# Exploring a minibinder's interface with histidinol-phosphatase

The starting design is an 81-residue minibinder that lays its first strand alongside a strand of its target, histidinol-phosphatase from Mycobacteriales.

Target sequence: MIALLEDGVPSVGVVSAPALQRRWWAAHGQGAFASVDGARPRRLSVSSVAELDSASLSFSSLSGWAQLGLRNRFIELTDAVWRARAYGDFLSYCLVAEGAVDIAAEPEVSVWDLAALDILVREAGGRLTSLDGAPGPHGGSAVATNALLHNEVLARLGGE

Starting binder sequence: RKLQLLVKDIDMSIEIPLGKFTLEVSQEEGENGNKVLYLKFSEKGGSVLKEVYIDLDNLSEEEKRKKIDEFLEEIEEYEDQ

Modelled complex:
């Protein structure tokens, strides 16, 4: 992952997954893109799913939620969505940017892992915040969505 | 404005446009087989203005960040406004 930040805000991001033969990238004001096998890039857009019970959620593991005392809230969220899968790590956020899932969440994650994903999700039309709603990659946690679902997801995960 | 560059698990070379300039970021192999981060700042269409090689294997994370930050401070003077 490579990210350029301007005054602490990601403005360019690149995620390369050679094992998946995929690359995702975004730049401020330029949009978000992906390619498979070096093929012609496609422009990314988050989904338009507006109801939580129609949403697909991606996550990494359960242990971090328990360490924050949020395990029950997270499980309740998985019960409220249509589908939950553990695609995991950077891939959950790339799938949000593609519109392939609607929600990604991690209870603990560093700026080194998030900065490229922040600009990618935003340029695809989504939102990325910490669990307490702070925008951007610096809050130590992450929720990424298609924007339409964001406030409801934050409320359910305990970011009152 | 302050620039920061965060790199993790570099497996590629990229060129980032910065107005009329370009910042190239790549991983190369050094003379001793060590991994090296290469940063090149140039004018679009040719002239290399600044470049640095940063040892990825033998420097601490703090030392790597310091060298990246120093490079970025130098190039901020050229970036168009």
């Amino acid at each position: 992952m490579i990210a350029l930040l301007e005054d602490g805000v990601p403005s360019v991001g690149v995620v390369s997954a050679p094992a998946l033969q995929r690359r995702w990238w975004a730049a401020h004001g330029q949009g978000a893109f992906a390619s498979v096998d070096g093929a012609r890039p496609r422009r990314l857009s988050v989904s338009s799913v507006a109801e939580l019970d129609s949403a697909s959620l991606s996550f990494s593991s359960l242990s971090g939620w328990a360490q924050l005392g949020l395990r029950n809230r997270f499980i309740e969220l998985t019960d409220a969505v249509w589908r939950a899968r553990a695609y995991g790590d950077f891939l959950s956020y790339c799938l949000v940017a593609e519109g392939a899932v609607d929600i990604a969440a991690e209870p603990e994650v560093s700026v080194w892992d998030l900065a490229a994903l922040d600009i990618l999700v935003r340029e695809a039309g989504g939102r990325l915040t910490s669990l307490d709603g702070a925008p951007g990659p610096h809050g130590g946690s992450a929720v990424a969505t298609n924007a339409l679902l964001h406030n409801e997801v934050l409320a359910r995960l305990g970011g009152e | 404005r302050k620039l920061q560059l965060l790199v993790k698990d570099i497996d590629m070379s990229i060129e980032i446009p910065l107005g009329k300039f370009t910042l190239e970021v790549s991983q190369e192999e050094g003379e001793n087989g060590n991994k090296v981060l290469y940063l090149k700042f140039s004018e679009k269409g040719g002239s290399v203005l600044k470049e640095v090689y940063i040892d990825l294997d033998n420097l601490s994370e703090e030392e790597k960040r310091k060298k990246i930050d120093e490079f970025l401070e130098e190039i901020e003077e050229y970036e168009d406004q």

Binder K2, Q4, L6 and K8 form backbone hydrogen bonds with target D7, L5, A3 and M1, respectively. Salt bridges flank this pairing, joining binder R1 to target E6 and binder K8 to target D113. Binder M12, I14 and I16 cover a largely nonpolar patch that includes target I2, L4, V12 and V14.

All structures and outcomes here are computed predictions, with no experiments behind them. Each candidate makes replacements in the parent sequence, meaning the best binder so far. Residues belong to the binder unless marked as the target's.

## 1. K8I and L18Y

What happens with K8I in the first strand and L18Y in the second?

Result: Predicted binding is greatly reduced. I8 keeps the backbone bond to target M1 and meets target W112, but loses the salt bridge to target D113. Y18 rests more fully against target L4, while M12 loses contact with target I2. The missing charge pair is a plausible cause, though the replacements are not tested separately.

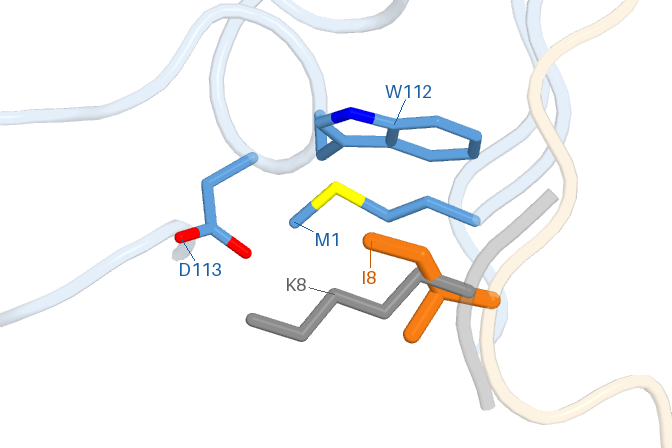
K8I near target M1, W112 and D113, with the old side chain in gray, the new one in orange and target residues in blue. Throughout, dashed lines are the polar contacts of just the one model drawn; the text goes by what most predictions agree on, which may be fewer bonds.

## 2. K2E and R65Q

How does the binder respond to K2E near its N-terminus and R65Q in its helix?

Result: Predicted binding is essentially unchanged. E2 retains the hydrogen bonds to target D7, which use the binder's backbone, and Q65 lies against target W112 as arginine does. Neither contact appears to need a positive charge. The parent sequence stays.

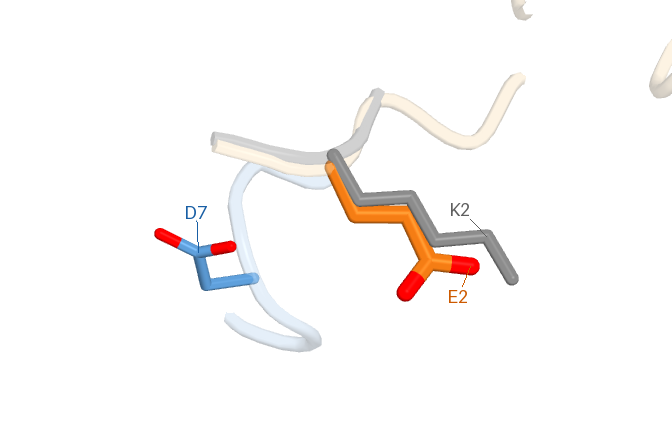
K2E beside target D7.

## 3. L5M

What does L5M do in the first strand?

Result: This replacement reduces predicted binding. Leucine and methionine both only graze target I2, A3 and L4, so the contacts do not explain the difference.

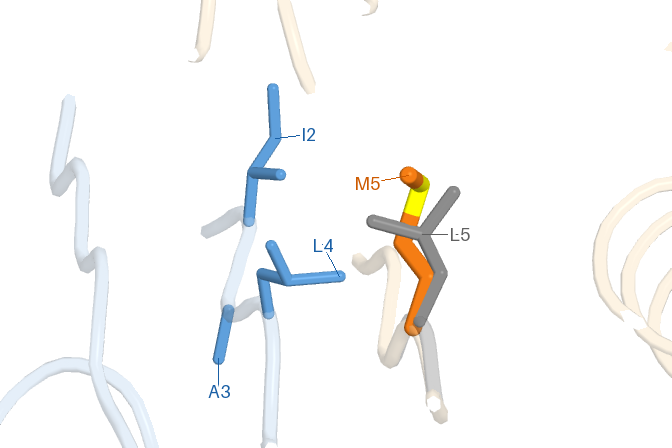
L5M with target I2, A3 and L4.

## 4. Q4N and V25L

How does Q4N fare alongside V25L in the third strand?

Result: Predicted binding is reduced. N4 preserves the backbone bond to target L5, and position 25 still only brushes target I2. Elsewhere, K8 sits less closely against target D113, and M12 loses contact with target I2 and S16. Asparagine generally suits strands less well than glutamine, which may contribute, but V25L could also be responsible.

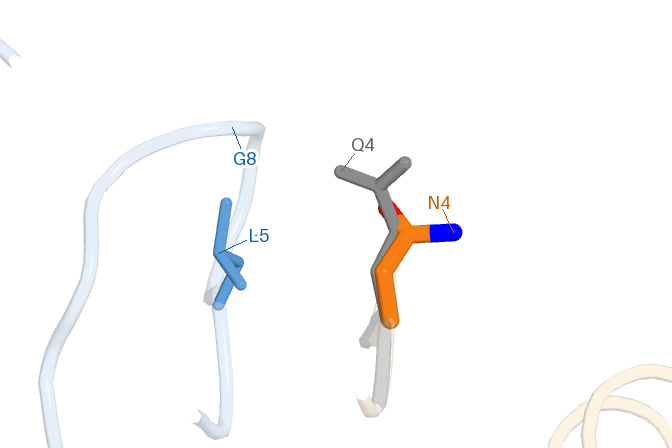
Q4N near target L5 and G8.

## 5. Q4I and V25R

What if the same positions receive Q4I and V25R?

Result: The pair sharply reduces predicted binding. In the parent sequence, Q4 pairs with target L5 and V25 lies at the fringe of target I2. The candidate cannot be placed reliably on the target, so there are no new contacts to interpret.

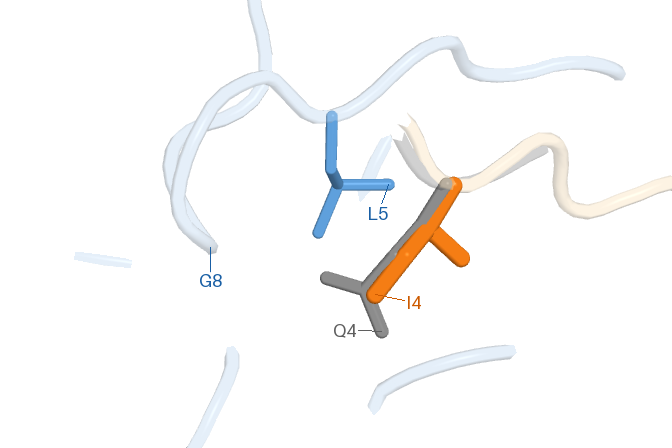
Q4I with target L5 and G8.

## 6. L6F

What follows when L6F puts an aromatic ring in the first strand?

Result: Predicted binding is improved. F6 keeps leucine's backbone bond to target A3 and its contacts with target L5, V111 and W112, and also reaches target A115. The larger ring probably fills this hydrophobic space better. The K8 and M12 contacts lost in candidate 4 are lost here too, so their loss need not mean a poorer design. L6F is carried forward.

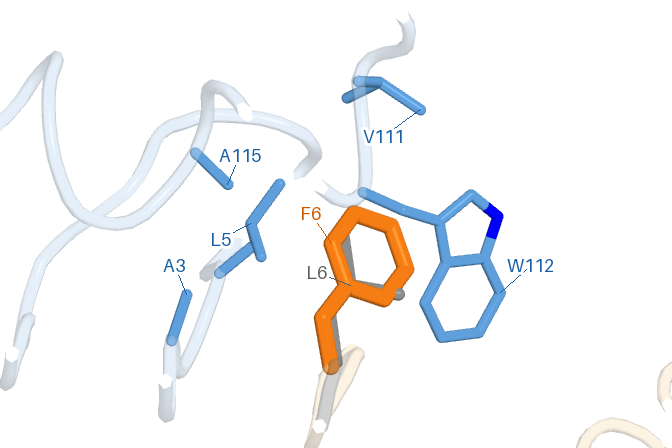
L6F among target A3, L5, V111, W112 and A115.

## 7. E61D

Does shortening an acidic side chain in the helix with E61D matter?

Result: Predicted binding stays about the same. Neither residue makes a lasting contact with the target, and the charge is conserved. The replacement is not kept.

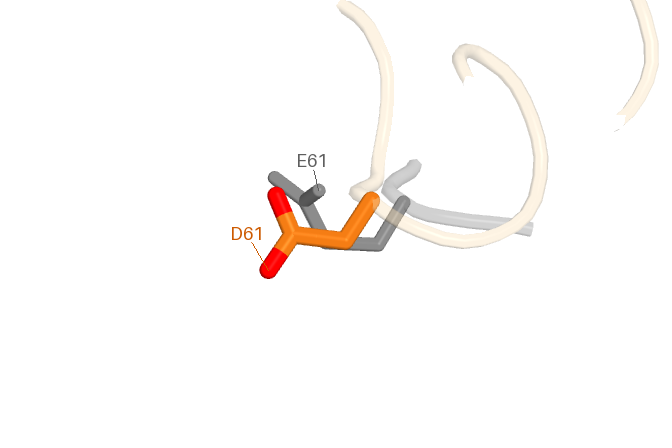
E61D, with no target residue close enough to draw.

## 8. K8Y and D9K

What is the effect of K8Y together with D9K in the adjoining loop?

Result: Predicted binding is greatly reduced. Y8 maintains the backbone bond to target M1 but forfeits the salt bridge to target D113. K9, like the aspartate it replaces, hardly reaches target M1, while M12 regains contact with target S16. A positive charge one position along apparently cannot stand in for K8.

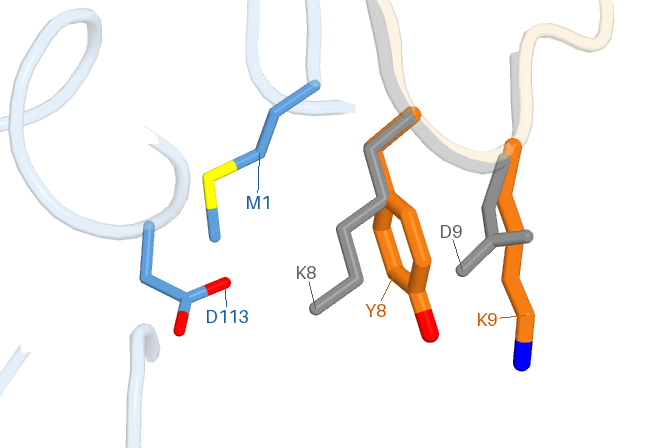
K8Y and D9K near target M1 and D113.

## 9. Q4E

How does the first strand take a negative charge through Q4E?

Result: The replacement leaves predicted binding about level. Glutamate resembles glutamine in size and makes the same backbone bond to target L5, with no new contact. The parent sequence keeps Q4.

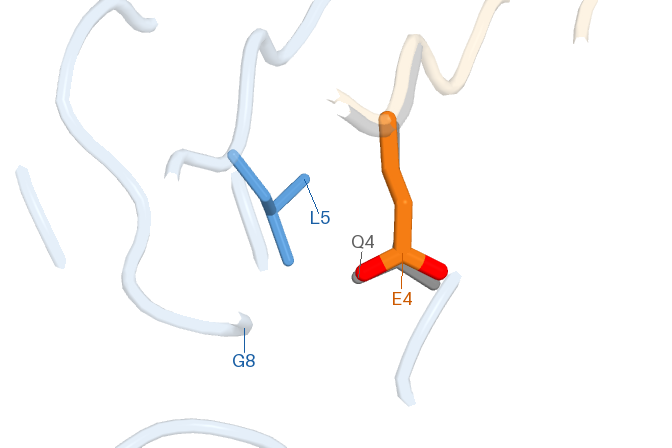
Q4E beside target L5 and G8.

## 10. K2R

What comes of exchanging one basic residue for another with K2R?

Result: There is no appreciable change in predicted binding. R2 makes the same hydrogen bonds to target D7, again suggesting that the backbone does the work here. K2 stays.

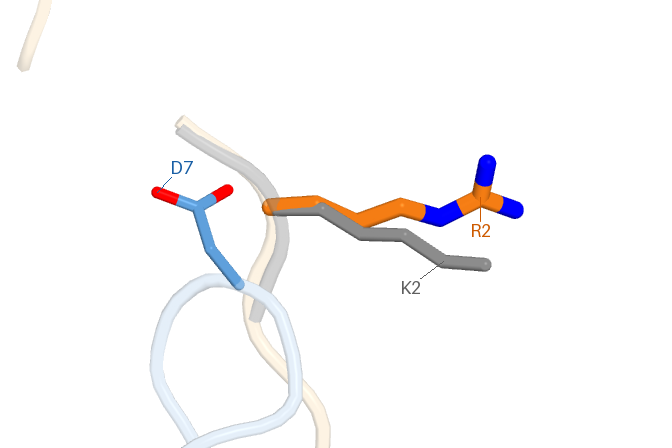
K2R next to target D7.

## 11. K8W and I16V

How does a candidate combining K8W with second-strand I16V perform?

Result: Its predicted binding is strongly reduced. W8 keeps the backbone bond and leans against target M1, but the salt bridge to target D113 disappears. The shorter V16 still touches target V12 but no longer target L4. Either loss may matter, although the large drop matches those of candidates 1 and 8, which also lack K8.

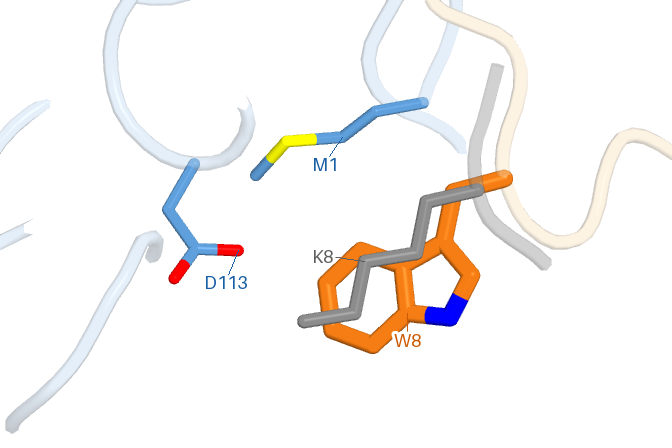
K8W near target M1 and D113.

## 12. R1E

What happens when R1E reverses the first side chain's charge?

Result: Predicted binding is roughly unchanged. The salt bridge to target E6 gives way to a contact between like charges, and L3 stops touching target E6. A mobile, solvent-exposed chain end may make this charge pair worth little. The parent sequence retains R1.

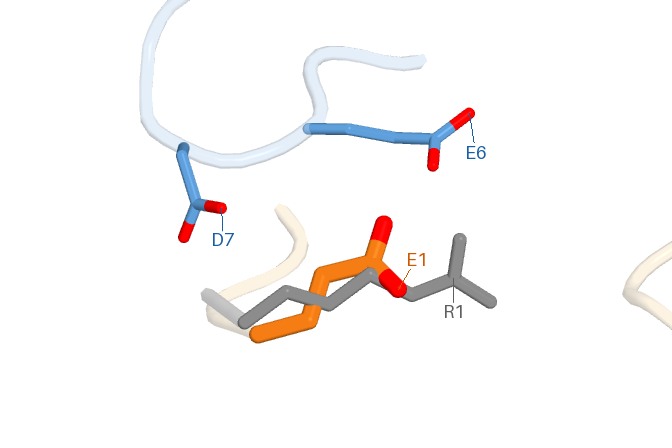
R1E with target E6 and D7.

## 13. Q4L and D11L

What do two new leucines, Q4L and D11L, do to the interface?

Result: Together they greatly reduce predicted binding. Binder L4 keeps its backbone bond and adds packing against target L5. In the loop, L11 still touches target P18 but lacks the hydrogen bond to target S16 and salt bridge to target R23 that D11 makes in the parent sequence. Losing these polar contacts plausibly contributes to the drop.

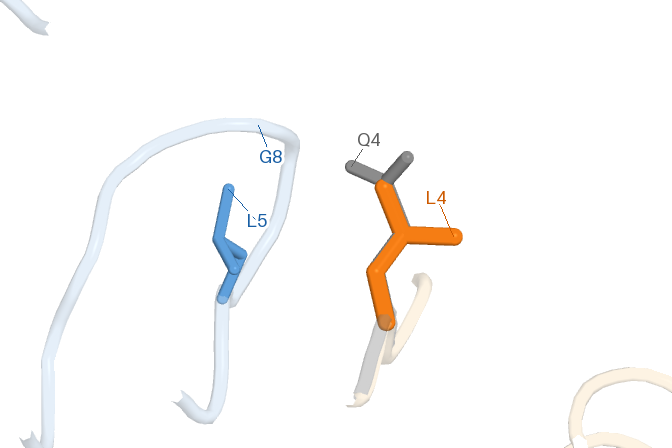
Q4L beside target L5 and G8.

## 14. K2S and Q4L

How does Q4L fare when paired with K2S instead?

Result: Predicted binding is reduced. S2 preserves the hydrogen bonds to target D7, and binder L4 again adds contact with target L5, so the contacts offer no clear cause. Tolerance of other residues at position 2 casts suspicion on Q4L. The steeper fall in candidate 13 then suggests a separate cost for D11L, though neither replacement is isolated.

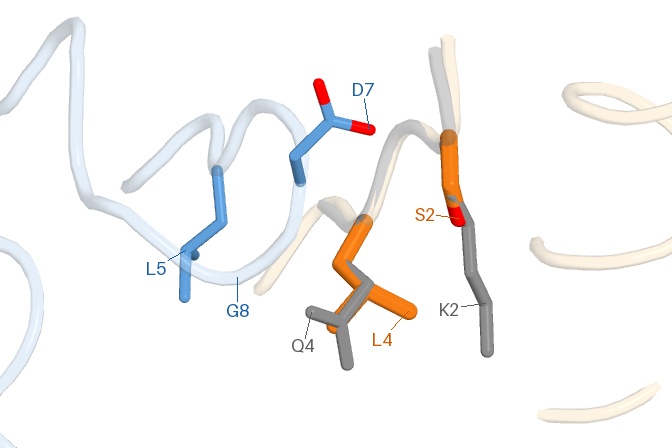
Q4L and K2S with target L5, D7 and G8.

## 15. F6Y

Does adding a hydroxyl to the ring with F6Y make a difference?

Result: Predicted binding remains much the same. Y6 keeps the backbone bond to target A3 and the contacts with target L5, V111, W112 and A115. The ring seems to be the useful feature, and F6 stays.

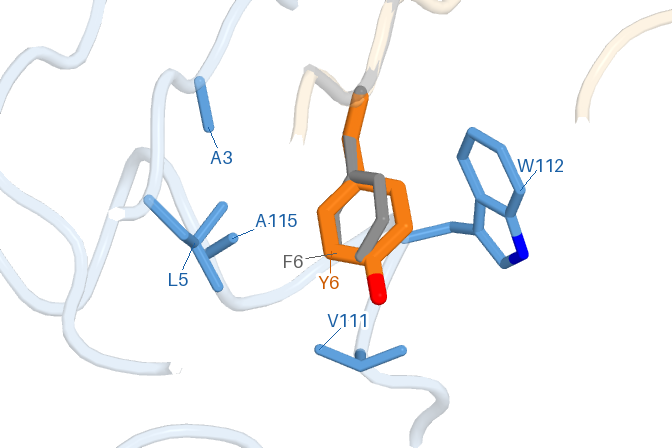
F6Y among target A3, L5, V111, W112 and A115.

## 16. Q4T and I14V

What is the outcome of Q4T in the first strand with I14V in the second?

Result: The pair improves predicted binding. T4 retains the backbone bond to target L5, binder V14 touches target I2 and V14 as isoleucine does, and M12 regains contact with target S16. Threonine's preference for strands may help, or the smaller valine may let the neighboring loop settle, but neither can be credited alone. Both are carried forward.

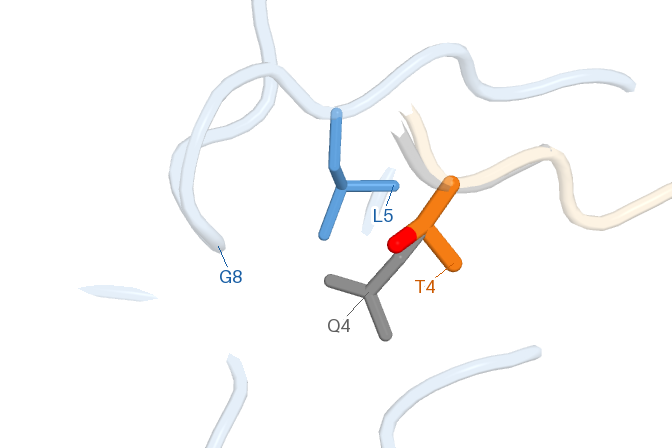
Q4T near target L5 and G8.

## What this target wants from a binder

The best design carries Q4T, L6F and I14V. Its predicted binding is greatly improved over the start, and its interface is modelled with confidence.

Final binder sequence: RKLTLFVKDIDMSVEIPLGKFTLEVSQEEGENGNKVLYLKFSEKGGSVLKEVYIDLDNLSEEEKRKKIDEFLEEIEEYEDQ

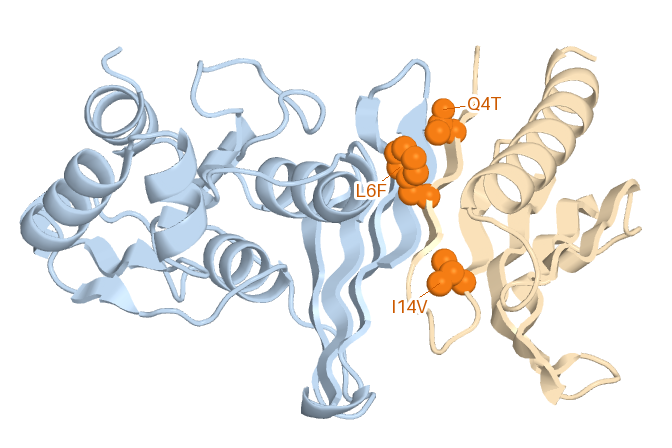
The whole final complex, with the target in pale blue, the binder in pale orange and side chains that differ from the start as orange spheres.

The predictions favor backbone pairing from binder positions 2, 4, 6 and 8 to the target's N-terminal strand and the loop after it. Position 6 does best with an aromatic ring, phenylalanine or tyrosine, against target L5, V111, W112 and A115. Position 8 appears to need a positive side chain facing target D113. Every candidate without that lysine fares far worse, although each carries a second replacement.

Beyond this strand, the favored design keeps aspartate at 11 near target S16 and R23, with nonpolar residues at 12, 14 and 16 covering the target's sheet. Threonine at 4 is favored in combination with valine at 14, and leucine is preferred to methionine at 5. Positions 1, 2, 61 and 65 accept at least some replacements with little effect.

The predictions argue against trading K8 or D11 for hydrophobic bulk. They also suggest caution with asparagine, leucine or isoleucine at 4, replacements at 25, and a shorter side chain at 16, all seen only in paired replacements. Extra nonpolar contact does not by itself ensure improved predicted binding, especially when a polar partnership is lost along the way.